The target is a response regulatory domain-containing protein from Alphaproteobacteria. Its binding site combines a helical face, running from Tyr20 to Asp32, with loops carrying Asp18, Glu19, Tyr90, Gly91 and the stretch from Lys108 to Thr111.

Target sequence: MSADPSPGAERRILVVEDEYLIAEYITVTLEDLGYVVVGPAPTVPAAIATIASERMDAVLLDANLAGTSSAPIAAELADRGIPFVVVTGYGTLDLATDALQSAPRINKPFTPADIAAILAKLLTP

The starting design is a 90-residue minibinder that meets this site with its first and third helices: SEELKEMLEKLKEILNRFRDRVKEKEGLFSREEVEELLEDLLEELREEFGVDIGVPVEIEENMSKSDVLFILYLYREAYIEYFYRKVEEQ

Modelled complex:
């Protein structure tokens, strides 16, 4: 299998995103980059349940899930030592916890190159 | 505001239908398929919101699902920005 990715290249990324279009875009983009997608998880309870039951190497975390702050998810990830990137967009000005503000950020709209670059940084020891 | 919430929900409904069309496609999109999809999208957005918003989009032969989903994503962001500005002007 000369075209197989190296061992450890199959990284698992949880996508926390409530909007179907964006979740599909992120999923297809991550798969094209060689990642395994966990989720997508569209709500805080779904994300918490997934974090508790699945293995993942990093999380792409939307700051706002249908008007609900994702801060509880960020707290859970921090408690578990799971790295994450906060996805921000227009209208996220009301999201204000230090956990979300201290994390690396990627702004909407974002390209596949943006995703690749930030995940490479996040996953490099 | 109630007006902003209504506009955002209508936009989401439109884009979800077009996302479903992209998901159903097998293989790459031809230029003509992307052009037709965009013509349909722009007609619906204009009919619903009364505005044409210029989004710089480069249509090529043999576009992938991710390429086309990105185009939809760019239109989403453009209309959301317009909606927020419109409400703020009131």
């Amino acid at each position: 299998m000369s075209a197989d990715p190296s061992p450890g290249a199959e990284r698992r990324i949880l996508v926390v995103e409530d909007e179907y279009l964006i979740a599909e875009y992120i999923t297809v983009t991550l798969e094209d980059l060689g990642y395994v997608v966990v989720g997508p998880a569209p709500t805080v309870p779904a994300a918490i349940a997934t974090i508790a039951s699945e293995r993942m190497d990093a999380v792409l975390l939307d700051a706002n899930l249908a008007g609900t702050s994702s801060a509880p998810i960020a707290a859970e990830l921090a408690d578990r030592g799971i790295p994450f990137v906060v996805v921000t967009g227009y209208g996220t000005l009301d999201l204000a916890t230090d956990a979300l503000q201290s994390a690396p950020r990627i702004n909407k709209p974002f390209t596949p190159a943006d995703i690749a670059a930030i995940l490479a940084k996040l996953l490099t020891p | 505001s109630e007006e902003l919430k209504e506009m955002l929900e209508k936009l989401k409904e439109i884009l979800n239908r077009f996302r479903d069309r992209v998901k159903e496609k097998e293989g790459l999109f031809s230029r003509e398929e992307v052009e037709e999809l965009l013509e349909d999208l722009l007609e619906e957005l204009r009919e619903e919101f009364g505005v044409d918003i210029g989004v710089p989009v480069e249509i090529e032969e043999n576009m992938s699902k991710s390429d086309v989903l990105f185009i939809l994503y760019l239109y989403r962001e453009a209309y959301i920005e317009y909606f927020y500005r419109k409400v703020e002007e009131q």

Nothing here is measured in a laboratory: all structures and outcomes are computed. Each variant is built from and compared with the parent sequence, meaning the best design so far, and only improvements are carried forward.

Following Phe70Lys, the target is predicted to be bound less well than by the parent sequence. In the binder's third helix, Phe70 lies against target Tyr25 and Thr111. Lysine keeps only the Tyr25 contact, and a new hydrogen bond from binder Tyr73 to the backbone of target Phe110 apparently does not compensate for the swap.

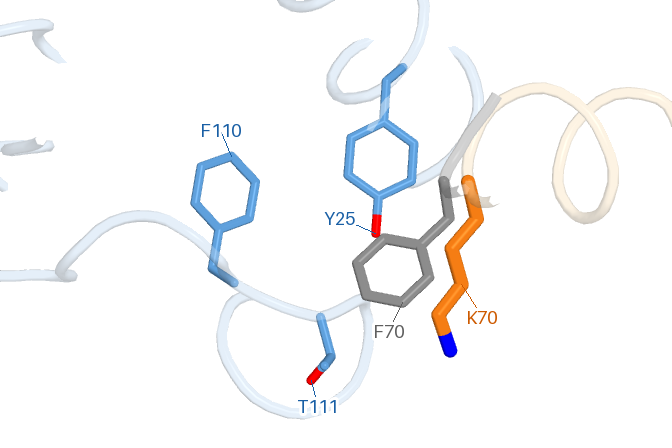
Phe70Lys is shown with the old side chain in gray, the new one in orange, and target Tyr25, Phe110 and Thr111 in blue. Throughout, dashed lines are the polar contacts of just the one model drawn; some don't hold up in repeat predictions, and the text doesn't count them.

For Tyr84Leu against the parent sequence, the prediction is a tie. Late in the third helix, the tyrosine rests on target Tyr90, whereas leucine finds no lasting partner. That aromatic contact seems dispensable in this background.

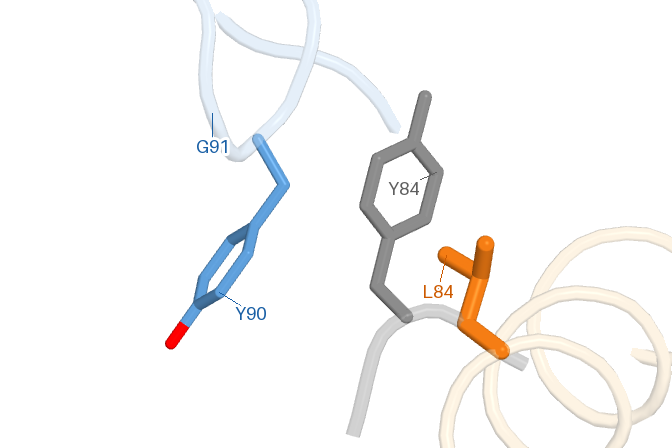
Tyr84Leu is shown beside target Tyr90 and Gly91.

Given Phe70Glu, the variant is expected to roughly equal the parent sequence in binding. Like lysine, glutamate keeps target Tyr25, loses Thr111 and brings the hydrogen bond from binder Tyr73. Binder Leu74 also leaves target Pro109. Since both swaps remove the ring, lysine's penalty may owe more to its positive charge.

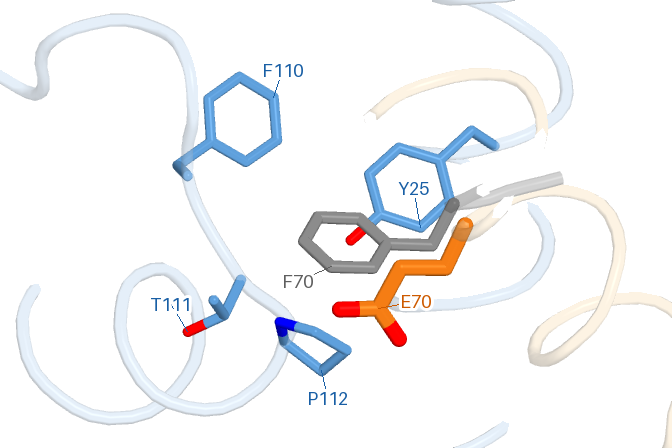
Phe70Glu appears with target Tyr25, Phe110, Thr111 and Pro112.

What Arg76Lys+Glu77Asn produces is weaker predicted binding. In the third helix, Lys76 still touches target Glu19, Leu21 and Ile22 but lacks arginine's salt bridge to Glu19. Asn77 keeps target Pro109 and loses Lys108, while binder Ile80 gains target Tyr90. Either loss could matter, and the pair cannot separate them.

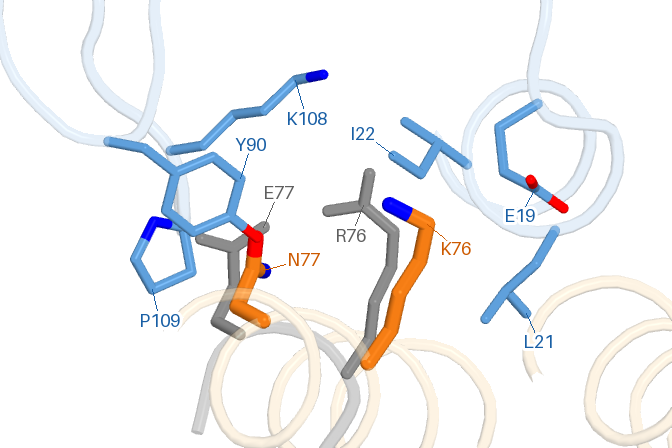
Arg76Lys+Glu77Asn is drawn among target Glu19, Leu21, Ile22, Tyr90, Lys108 and Pro109.

After Asn16Ala, the target is modelled as bound about as well as before. This first-helix asparagine leans on target Tyr20, which the shorter alanine only grazes, so the contact probably contributes little.

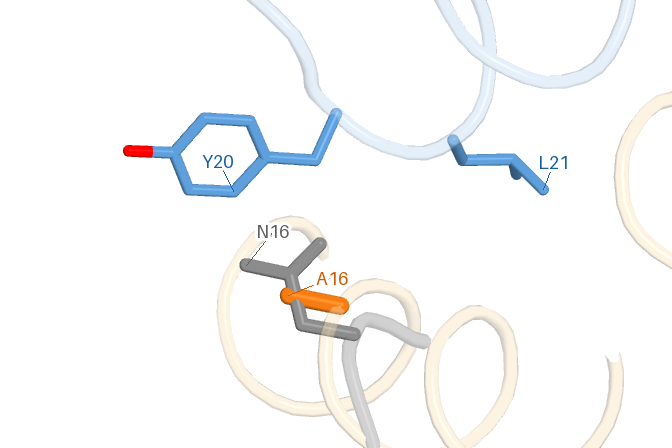
Asn16Ala is shown near target Tyr20 and Leu21.

Set against the parent sequence, Ser66Val+Leu74Glu comes out ahead in predicted binding. Early in the third helix, Ser66 hydrogen-bonds to target Asp32, while valine instead nestles against target Tyr25 and Val28. Further along, Leu74 touches target Pro109, but glutamate has no stable partner. The new nonpolar contact is a plausible cause, although neither swap is tested alone. Both enter the parent sequence.

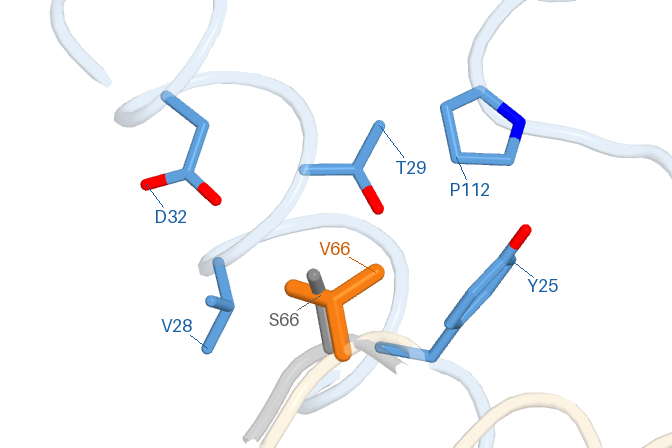
Ser66Val is shown with target Tyr25, Val28, Thr29 and Asp32.

With Glu81Lys, the variant is expected to match the new parent sequence. Either side chain at this third-helix position lies against target Tyr90, suggesting a contact that is indifferent to the sign of the charge.

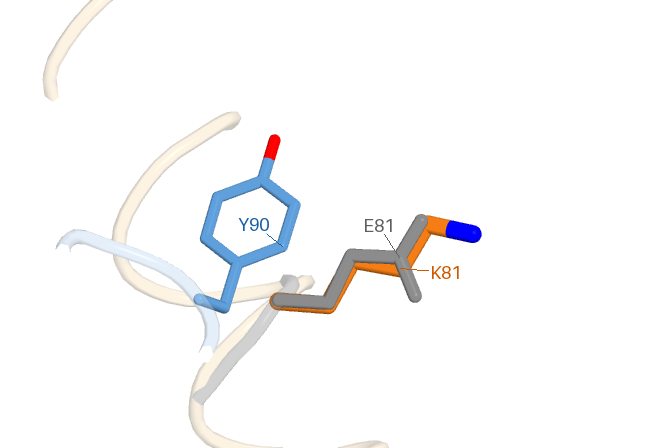
Glu81Lys appears beside target Tyr90.

What Arg85Lys yields is essentially unaltered computed binding. Near the end of the third helix, both residues are positive and merely brush target Tyr90, so the interface has little to register.

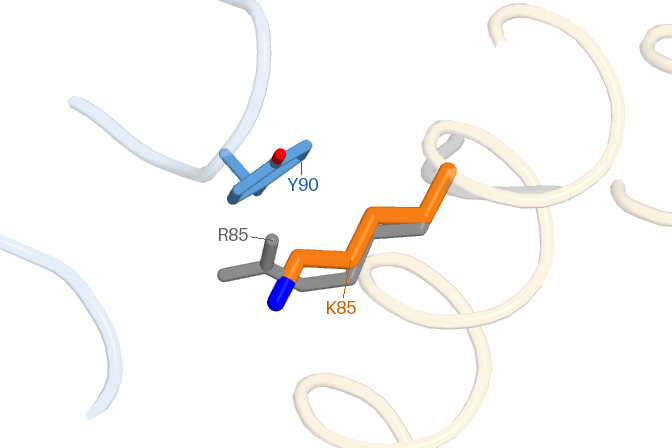
Arg85Lys is drawn with target Tyr90.

Following Leu15Met+Arg76Phe, the target is predicted to be held more weakly. Methionine preserves the first helix's contact with target Leu21. Phe76 retains target Glu19, Leu21 and Ile22 but cannot form the salt bridge. Binder Lys12 now pairs with target Glu19, and binder Val66 loses target Tyr25. Both variants lacking Arg76 thus fall behind, which hints that its salt bridge matters, though each carries a second swap.

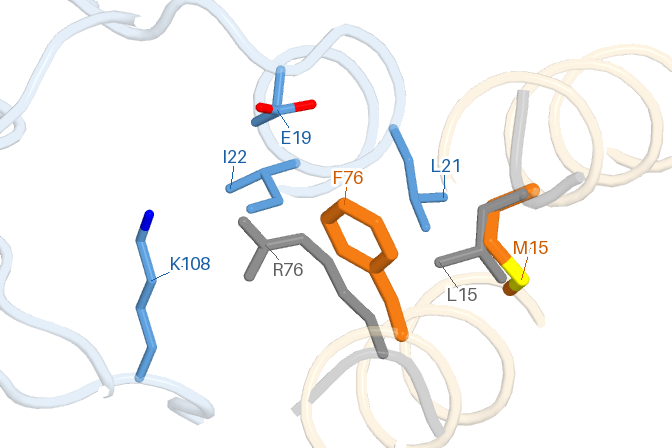
Leu15Met+Arg76Phe is shown among target Glu19, Leu21, Ile22 and Lys108.

For Glu77Leu versus the parent sequence, predicted binding is far worse. Glutamate lies against target Lys108 and Pro109, whereas leucine trades Lys108 for Tyr90. Binder Tyr73 also loses target Phe110, and binder Arg76 loses target Leu21. Because Arg76 sits close to the target's likewise positive Lys108, an acidic neighbor may ease their repulsion.

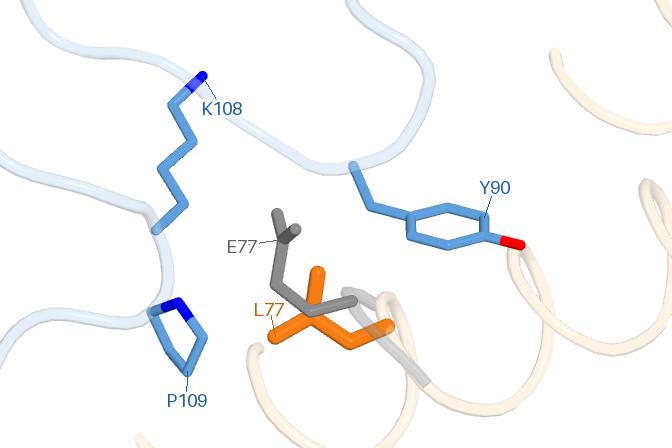
Glu77Leu appears with target Tyr90, Lys108 and Pro109.

Given Glu77Ile, the variant is expected to fall far short of the parent sequence. Another nonpolar residue replaces the acid beside target Lys108 and Pro109. The binder can no longer be placed reliably, so there are no new contacts to interpret.

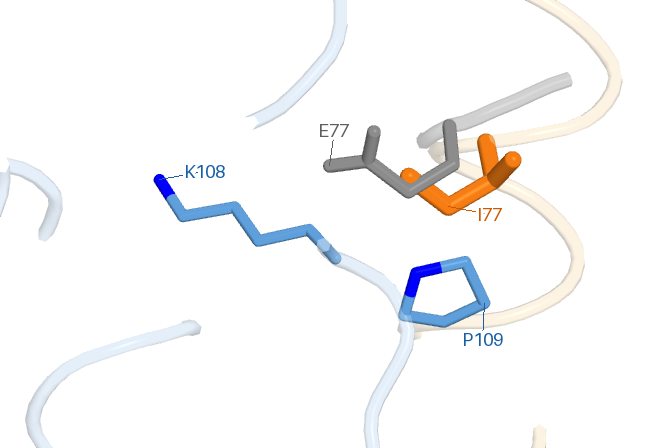
Glu77Ile is drawn with target Lys108 and Pro109.

What Tyr73Trp produces is much the same modelled binding. From the middle of the third helix, either ring reaches target Ile22, Tyr25, Lys108, Pro109 and Phe110. The site seems to accommodate a larger aromatic group without benefit, and binder Arg76 loses touch with target Leu21.

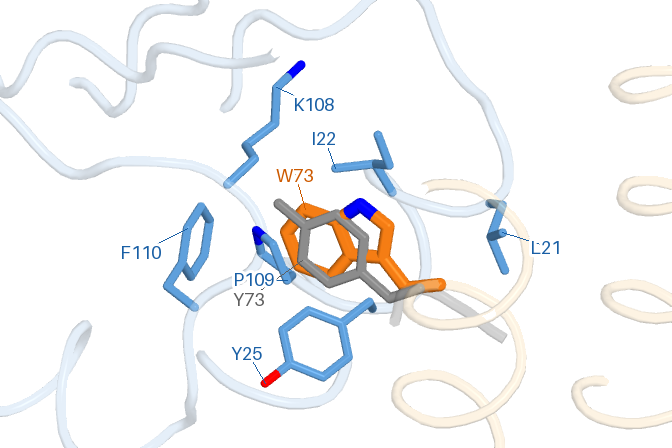
Tyr73Trp is shown amid target Ile22, Tyr25, Lys108, Pro109 and Phe110.

After Asp20Arg, the target is predicted to be bound better than by the parent sequence. Neither residue at this first-helix position makes a persistent target contact, but binder Lys12 gains a salt bridge to target Asp18. The effect appears indirect, perhaps because a more positive helix suits the target's acidic Asp18, Glu19 and Glu24. The swap is carried forward.

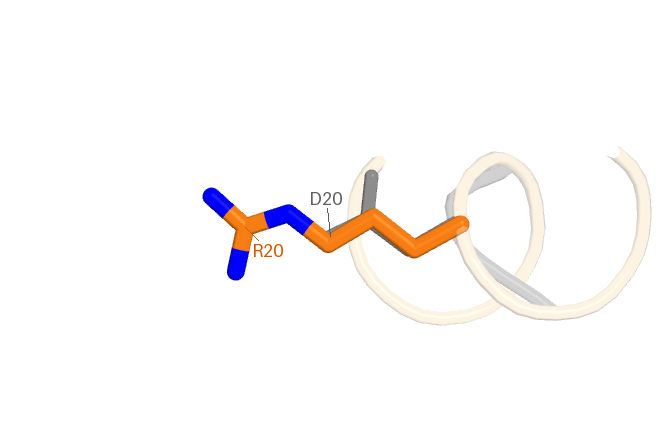
Asp20Arg is shown with no target residue close enough to be drawn.

Compared with this parent sequence, Tyr84Val has lower predicted affinity. Tyrosine here covers target Tyr90 and Gly91, while valine reaches only Tyr90. Lost contact alone does not explain this, since leucine is tolerated earlier without any stable contact. Valine's poorer fit to helices, or the changed background, may be responsible.

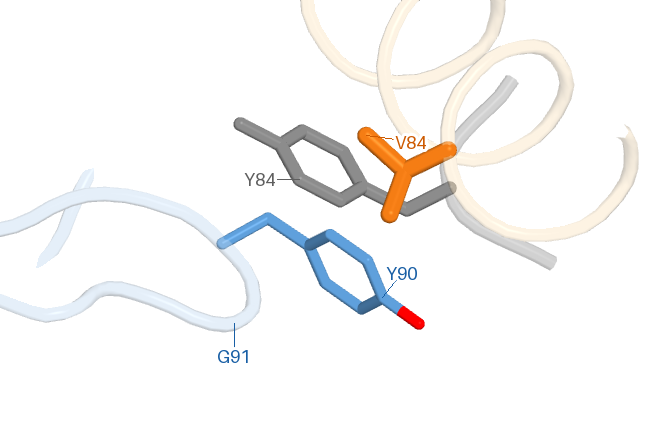
Tyr84Val appears beside target Tyr90 and Gly91.

With Glu77Phe, the variant is expected to bind far more weakly than the parent sequence. Like leucine, the ring touches target Tyr90 and Pro109 and gives up Lys108. Extra nonpolar surface seems no substitute for an acid beside that lysine.

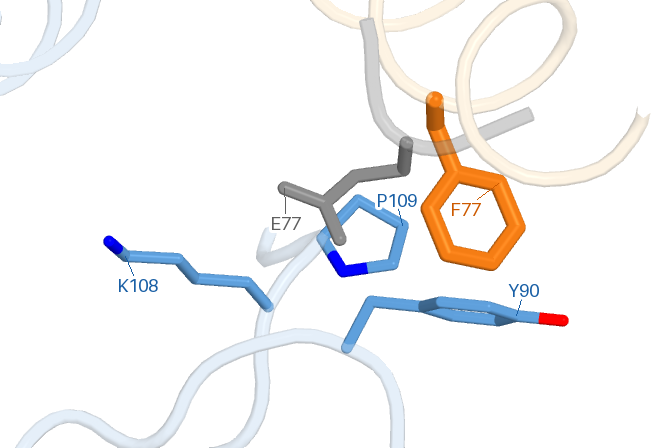
Glu77Phe is drawn with target Tyr90, Lys108 and Pro109.

What Tyr73Phe brings is tighter predicted binding. The ring keeps target Ile22, Tyr25, Lys108, Pro109 and Phe110, and binder Phe70 gains target Pro109. Dropping the hydroxyl may spare the cost of burying a polar group in largely nonpolar surroundings. This swap joins the parent sequence.

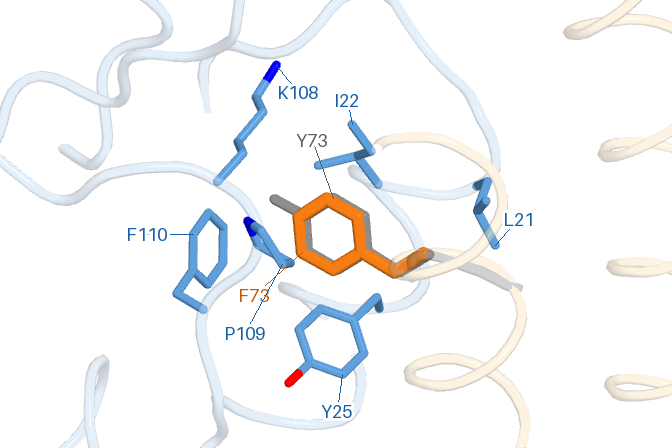
Tyr73Phe is shown amid target Ile22, Tyr25, Lys108, Pro109 and Phe110.

Following Leu72Glu, the target is predicted to be bound far less well. This third-helix leucine makes a hydrophobic contact with target Leu21, and with glutamate no dependable arrangement of the complex emerges. A charge is probably costly against that nonpolar side chain.

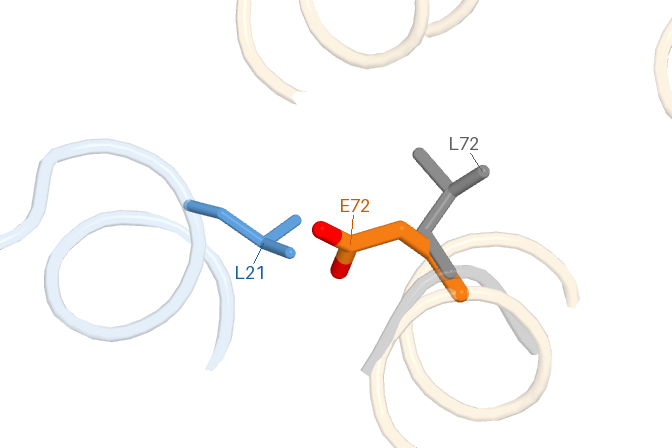
Leu72Glu is shown by target Leu21, with the variant laid onto the earlier design's pose.

For Asn16Lys+Glu77Met against the parent sequence, computed binding is far worse. The original residues touch target Tyr20 and the Lys108–Pro109 stretch, respectively, but the variant's placement is too uncertain to assign contacts. Earlier swaps make the loss of Glu77 the likelier cause, although a contribution from Lys16 cannot be excluded.

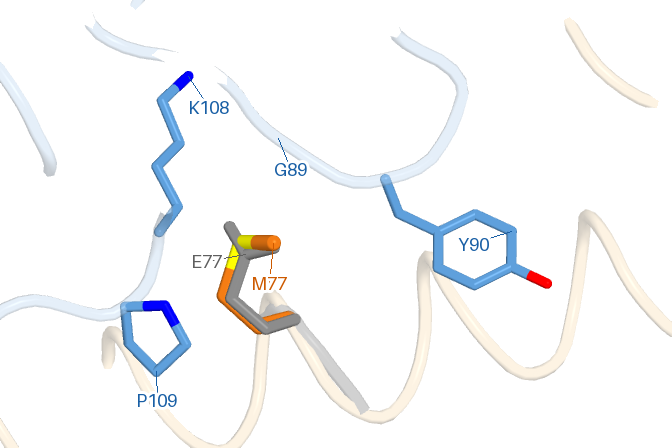
Glu77Met is shown by target Gly89, Tyr90, Lys108 and Pro109, with the variant laid onto the earlier design's pose.

The best design overall carries Asp20Arg+Ser66Val+Tyr73Phe+Leu74Glu. Its interface is modelled with confidence, and it is predicted to bind far better than the starting design.

Final sequence: SEELKEMLEKLKEILNRFRRRVKEKEGLFSREEVEELLEDLLEELREEFGVDIGVPVEIEENMSKVDVLFILFEYREAYIEYFYRKVEEQ

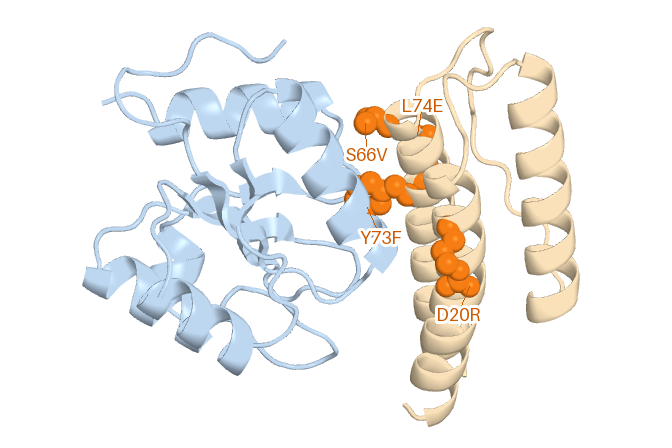
The whole final complex is shown with the target in pale blue, the binder in pale orange, and side chains that differ from the start as orange spheres.

The predictions favor a binder whose third helix presents a nonpolar core. Phe73 sits between the target's helix and its Lys108–Phe110 loop, where it outperforms tyrosine, while tryptophan only matches tyrosine. Binder Leu72 covers target Leu21, and Val66, favored together with Glu74, meets target Tyr25 and Val28. Binder position 70 accepts phenylalanine or glutamate more readily than lysine.

Around that core, the predictions favor complementary charge. The clearest case is binder Glu77 beside target Lys108. Less certain are binder Arg76 pairing with target Glu19 and a positive first helix, where Arg20 seems to help indirectly and Lys12 and Arg19 bridge to target Asp18 and Glu24. Binder positions 16, 81 and 85 tolerate the single swaps tried. The changes to avoid are valine at 84, lysine at 70, probably the removal of Arg76, and above all an acid at 72 or a nonpolar side chain at 77.